Mutating a helical minibinder against a secreted Sphingomonadales protein

A tyrosine stood out at this site on a secreted protein from Sphingomonadales, its aromatic ring sitting near the end of a helix lined with aspartates. Facing it was a 79-residue minibinder. All structures and outcomes described here were computed, and none was measured in an experiment.

Target sequence: MLITTLLLVAMAQSPSAAVDTTRAAFTKCLRDDMKKALEAKVEEAEYEMALKANCSTERAAFRAAVIALGRSGGDSEKVASEDADMQVEDYHANFTDKFKDYKSNNSMPGE

Starting binder: DAKAERRLYRAMLMLVRENAEKIRAEGIAIMRETGSRDALRAWLREFFRRNGFTGDLADKTFEELAPDMVDDLESMARR

Along the binder's first helix, Lys3, Arg6, Arg10, Arg17 and Arg24 formed salt bridges with target Asp75, Asp83, Asp90, Asp97 and Asp101, respectively. On its third helix, Asp72, Ser75 and Met76 gathered around the tyrosine, target Tyr102. Each design below mutated the best binder up to that point, called the parent sequence, and was compared with it.

Design 1, R17N/D71P/R79Y, was predicted to weaken binding greatly. In the parent sequence, Arg17 had paired with target Asp97, while the terminal Arg79 lay against target Asn106 and Ser107. The mutant could not be placed reliably. Asparagine lacks arginine's charge and reach, and proline may have distorted the third helix, although binder Asp71 had made no lasting contact.

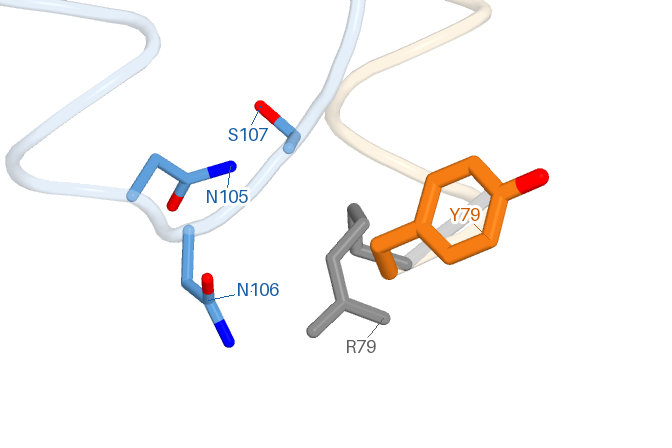
R79Y overlaid on the parent's pose near target Asn105, Asn106 and Ser107, with the old side chain gray, the new one orange and target residues blue. Here and below, any dashes link polar atoms that lie close in one sampled model; a bond that most other predictions lack is treated as absent in the text.

With R10Y/R79P in design 2, predicted affinity decreased sharply. Binder Arg10 had rested on target Met86 and paired with target Asp90, and binder Arg79 had hydrogen-bonded to the backbone of target Asn106. No dependable complex emerged, so the lost charge pairing and a stiffened terminus both remained possible causes.

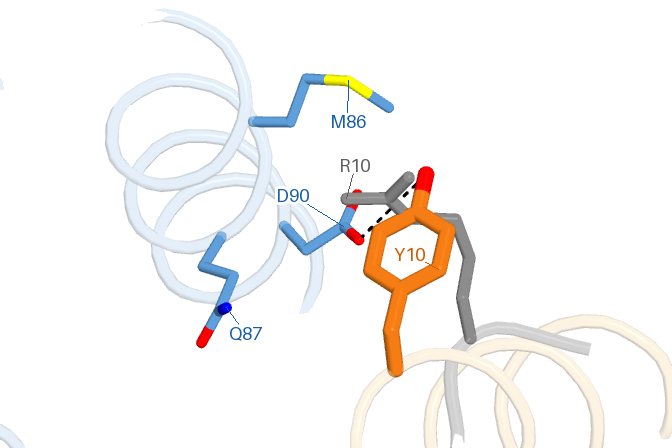
R10Y beside target Met86, Gln87 and Asp90.

Design 3 carried L40V/S75A/R79N, and predicted affinity increased. Binder Ala75 stayed against target Tyr102 and Pro109 but gave up serine's hydrogen bond to the backbone of target Gly110. Binder Asn79 still touched target Ser107 and bonded to the backbone of target Asn105 instead of Asn106. Position 40, on the binder's second helix, made no lasting contact either way, and binder Asp68 lost its salt bridge to target Arg31. A methyl group may suit the neighboring tyrosine and proline rings, and alanine favors helices, but the contacts did not clearly explain the gain. This became the parent sequence.

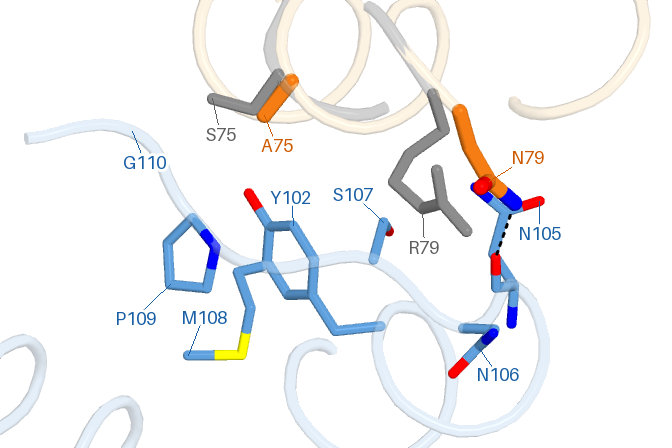
S75A and R79N with target Tyr102 and the stretch from Asn105 to Gly110.

Design 4, R10Y/I28L/N79Y, was predicted to weaken binding. Binder Tyr10 lay across target Met86, Gln87 and Asp90, replacing the salt bridge to that aspartate with a hydrogen bond. Binder Tyr79 touched target Asn106 and Ser107 without asparagine's hydrogen bond. Target Asn105 lost contact with binder positions 28 and 76, though binder Arg24 gained packing against target Asp101. The added aromatic surface may not have repaid the lost polar interactions.

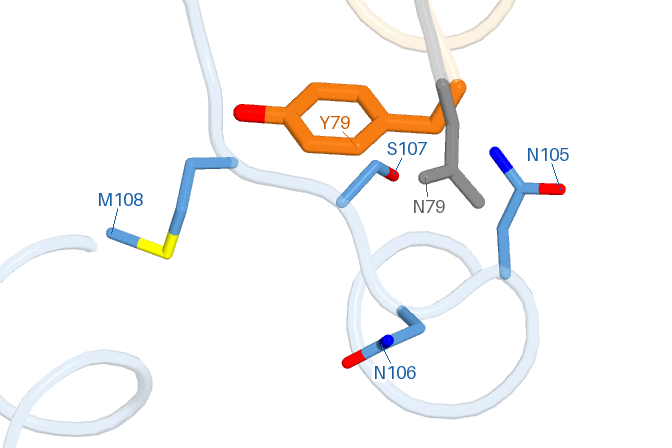
N79Y next to target Asn105, Asn106, Ser107 and Met108.

R17V/D72E/M76I, in design 5, brought a large decrease in predicted affinity. Besides Arg17, it replaced binder Asp72, which had paired with target Lys98 and hydrogen-bonded to target Tyr102, and binder Met76, which had nestled among target Asp101, Tyr102 and Asn105. The new arrangement was uncertain. Glutamate keeps the charge but reaches farther, and branched valine and isoleucine were probably poor substitutes for long, flexible side chains.

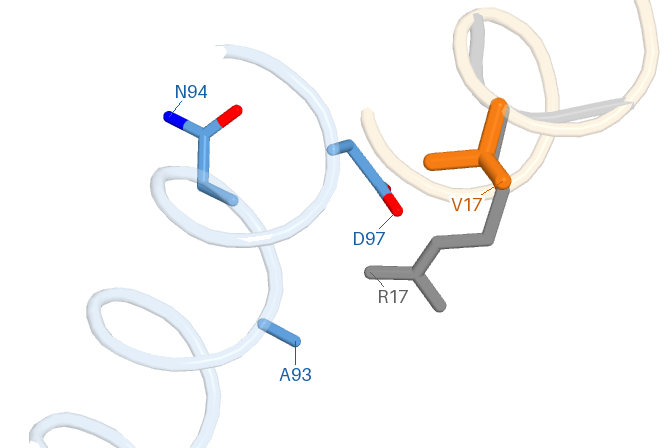
R17V superimposed on the parent's pose, with target Ala93, Asn94 and Asp97.

Design 6 introduced R6D/A75L and was predicted to weaken binding severely. Binder Arg6 had paired with target Asp83, so aspartate would have set like charges face to face. Leucine may also have crowded target Tyr102 and Pro109, where alanine had fitted. Without a trustworthy structure, neither explanation could be checked.

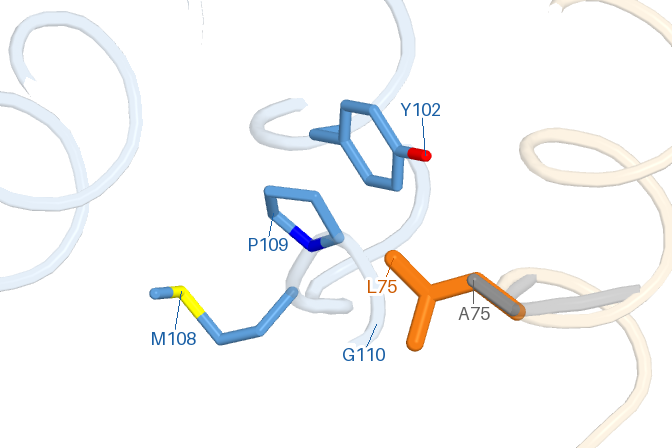
A75L placed on the parent's pose near target Tyr102, Met108, Pro109 and Gly110.

For design 7, Y9W/R10L/I28M, predicted affinity decreased steeply. Binder Tyr9 and Ile28 had only grazed target Tyr91 and Asn105, respectively, whereas binder Arg10 had held a salt bridge to target Asp90. The mutant found no convincing fit. Losing that bridge was the simplest explanation, though tryptophan's bulk could have contributed.

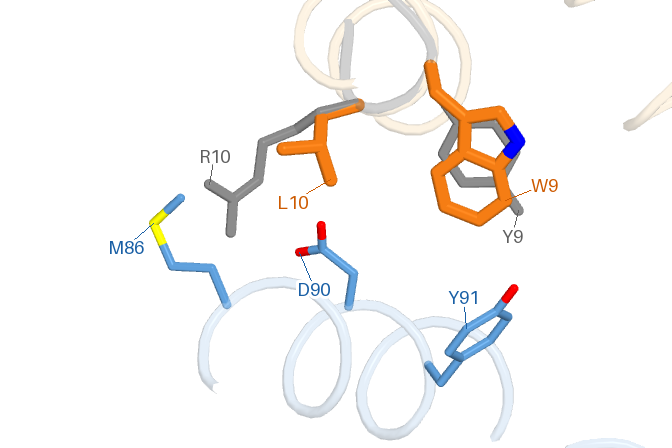
Y9W and R10L overlaid on the parent's pose beside target Met86, Asp90 and Tyr91.

Design 8, V40L/D68W, was predicted to weaken binding greatly. In the parent sequence Asp68 paired with target Lys98, which a bulky, neutral indole cannot do in the same way. The mutant's contacts were unresolved, but since V40L merely restored the starting residue away from the interface, D68W seemed the likelier cause.

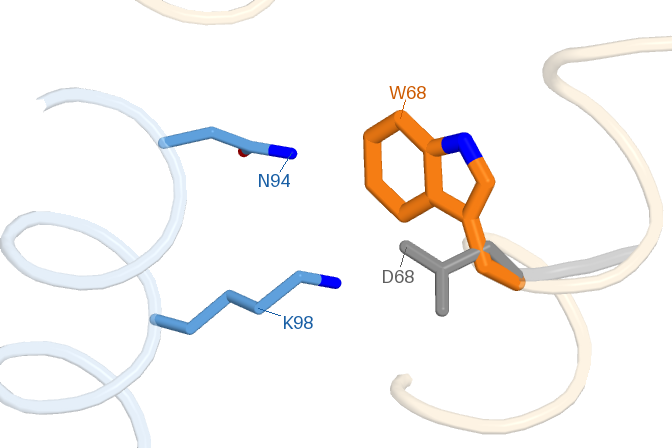
D68W set on the parent's pose with target Asn94 and Lys98.

K3H/R10V/R17H made up design 9, and predicted affinity decreased by a wide margin. The replaced residues had formed salt bridges with target Asp75, Asp90 and Asp97, and no reliable docking remained. Histidine is shorter and mostly uncharged at neutral pH, so together with valine it probably left much of the acidic stripe unpartnered.

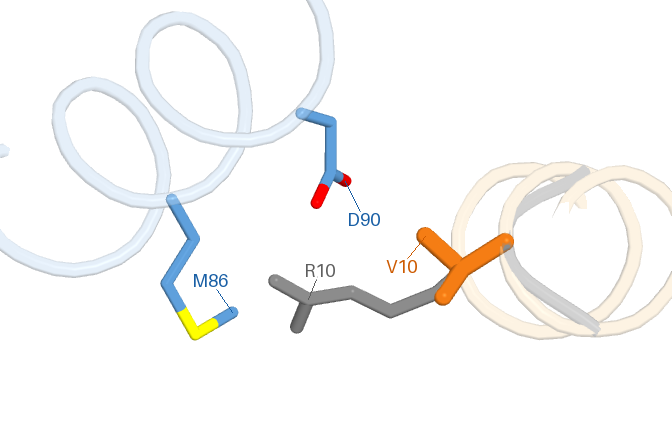
R10V on the parent's pose, facing target Met86 and Asp90.

In design 10, R10M/M76Q caused a large decrease in predicted affinity. Methionine kept some of Arg10's length but no charge for target Asp90, while glutamine put a polar amide where binder Met76 had covered target Tyr102. Either could have mattered, and the complex was too uncertain to tell.

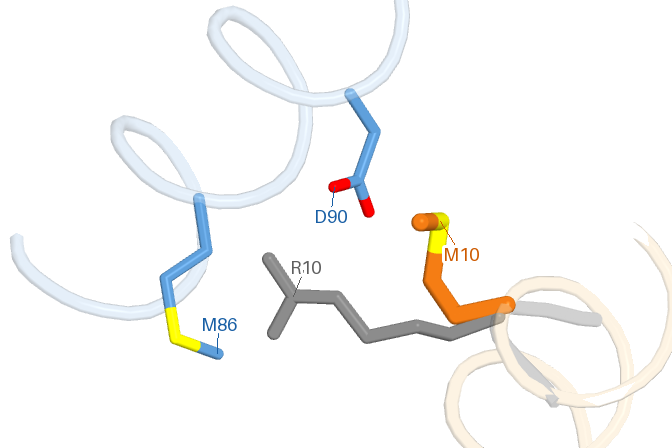
R10M superimposed on the parent's pose by target Met86 and Asp90.

Design 11 combined D68W/M76L, which was predicted to weaken binding drastically. As in design 8, the binder lost an acidic partner for target Lys98 and had no well-defined placement. Leucine might also have fitted less well than methionine against target Asp101, Tyr102 and Asn105, but the accompanying tryptophan obscured its effect.

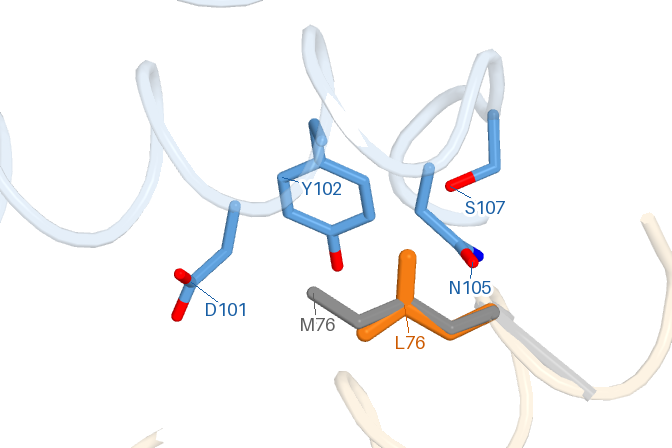
M76L overlaid on the parent's pose among target Asp101, Tyr102, Asn105 and Ser107.

With K3R/D72F in design 12, predicted affinity decreased greatly. Arginine preserved the positive charge facing target Asp75, but phenylalanine could supply neither the salt bridge to target Lys98 nor the hydrogen bond to target Tyr102. That pointed toward D72F, although no credible complex was available to confirm it.

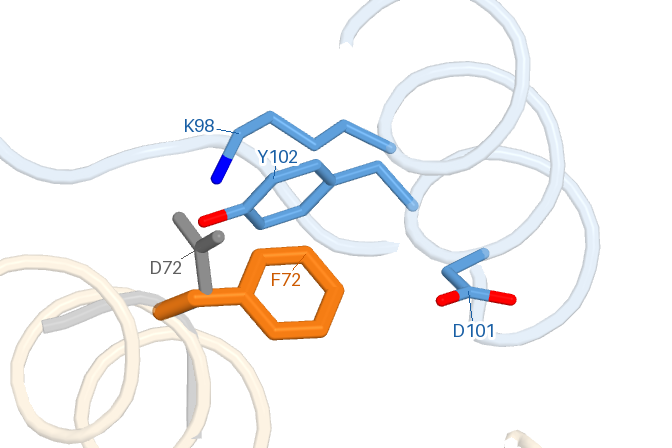
D72F placed on the parent's pose near target Lys98, Asp101 and Tyr102.

Design 13, R6Y/Y9S, decreased predicted affinity. Binder Tyr6 still leaned on target Gln87 and gained a hydrogen bond to target Asp90, but the salt bridge to target Asp83 was gone. Binder Ser9 lost the faint contact with target Tyr91. As in design 4, a neutral hydrogen bond may have been a poor trade for a charge pair.

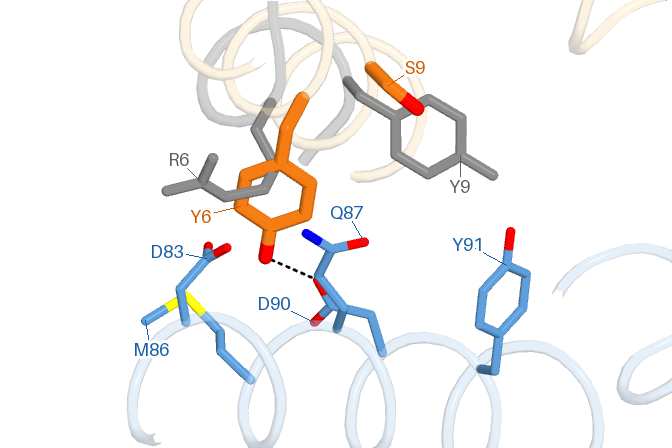
R6Y and Y9S with target Asp83, Met86, Gln87, Asp90 and Tyr91.

Design 14, K3R/M69K, was predicted to strengthen binding. Binder Arg3 kept the salt bridge to target Asp75. On the third helix, Met69 had made no lasting contact, whereas Lys69 paired with target Asp101. That new bridge was a plausible source of the gain, though neither mutation was tested alone. Binder Arg6 also came near the like-charged target Arg23, a possible cost. Both mutations passed into the parent sequence.

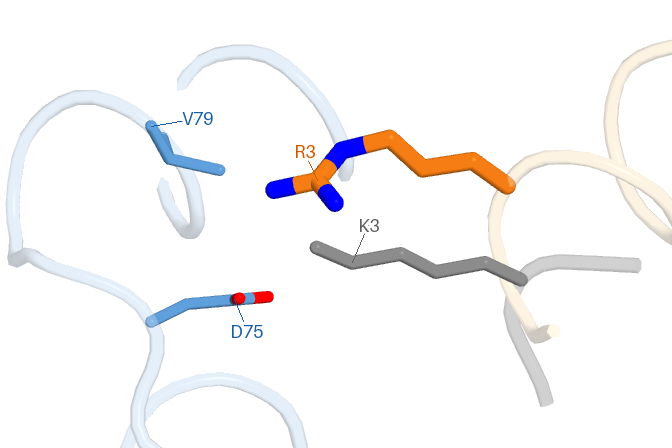
K3R beside target Asp75 and Val79.

A20Y/D71W followed in design 15, with a steep decrease in predicted affinity. Binder Ala20 and Asp71 had only brushed target Asp101 and Tyr102, respectively, so lost contacts explained little. Large, rigid rings may have obstructed the fit, but the mutant's position was too doubtful to show this.

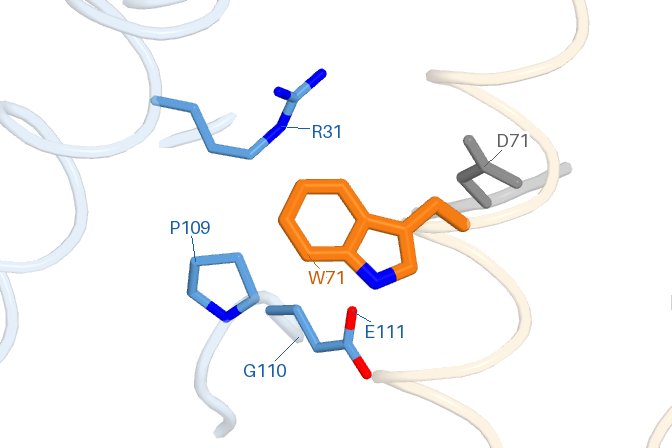
D71W with target Arg31, Pro109, Gly110 and Glu111.

For design 16, L13Q/M14Q/A20M, predicted affinity increased. Binder Met20 extended along target Asp97, Lys100 and Asp101, where alanine had scarcely reached. Binder Gln13 skimmed target Asn94 as leucine had, and position 14 stayed out of contact. Binder Arg24 gained packing against target Asn105, while binder Arg6 regained its bridge to target Asp83 and no longer sat close to target Arg23. Flexible methionine probably filled space along the carbon portions of the charged side chains, although the glutamines may have helped too. This became the parent sequence.

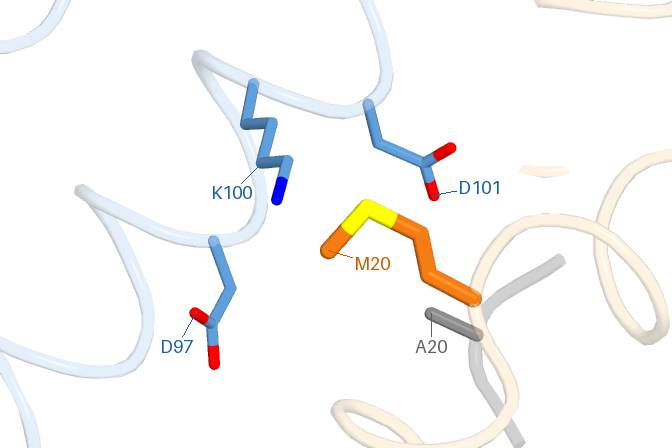
A20M alongside target Asp97, Lys100 and Asp101.

Design 17, R17H/M20V/A75Y, was predicted to weaken binding greatly. It removed the arginine paired with target Asp97, shortened the side chain that had reached target Lys100, and put a large ring where alanine had met target Tyr102 and Pro109. No secure placement resulted, and any of these changes could have been responsible.

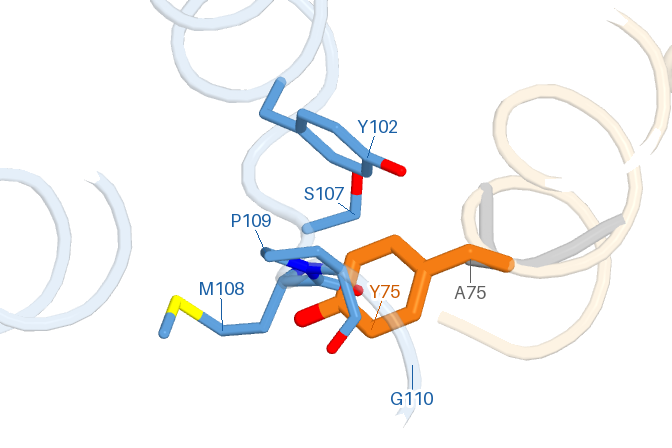
A75Y overlaid on the parent's pose with target Tyr102 and Ser107 through Gly110.

The best binder overall was design 16, carrying K3R/L13Q/M14Q/A20M/L40V/M69K/S75A/R79N. Its predicted affinity was far higher than that of the start, and its interface was modelled with confidence.

Final binder: DARAERRLYRAMQQLVRENMEKIRAEGIAIMRETGSRDAVRAWLREFFRRNGFTGDLADKTFEELAPDKVDDLEAMARN

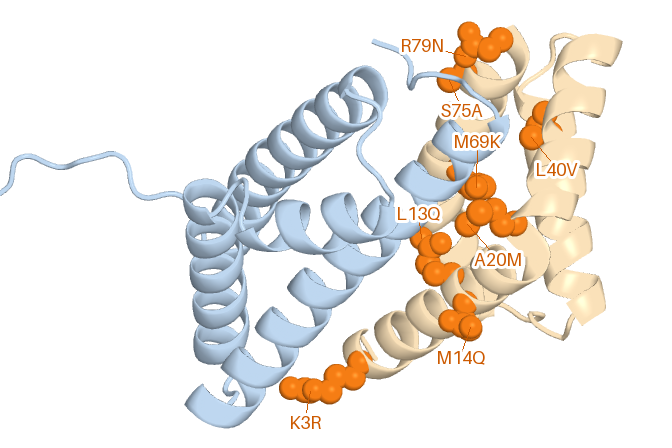
The whole final complex, with the target pale blue, the binder pale orange and side chains that differ from the start as orange spheres.

Taken together, the predictions favored long, positive side chains facing the target's aspartates: arginines at binder positions 3, 6, 10, 17 and 24 for target Asp75, Asp83, Asp90, Asp97 and Asp101, with binder Lys69 also reaching the last of these. They favored a flexible methionine at binder position 20 and aspartates at 68 and 72 opposite target Lys98. Around target Tyr102, the preferred binder residues were a hydrogen-bonding Asp72, a small Ala75 and a pliable Met76, followed by a compact, polar Asn79 at the target's loop.

The predictions disfavored designs that removed the charge at binder positions 6, 10, 17, 68 or 72, put bulky residues at 75 or aromatic rings at 20 and 71, replaced Met76, or introduced proline at 71 or 79. Because every design changed several residues at once, the evidence was firmer for the overall pattern than for any single mutation: matched charges along the target helix, with small or flexible side chains packed around its tyrosine.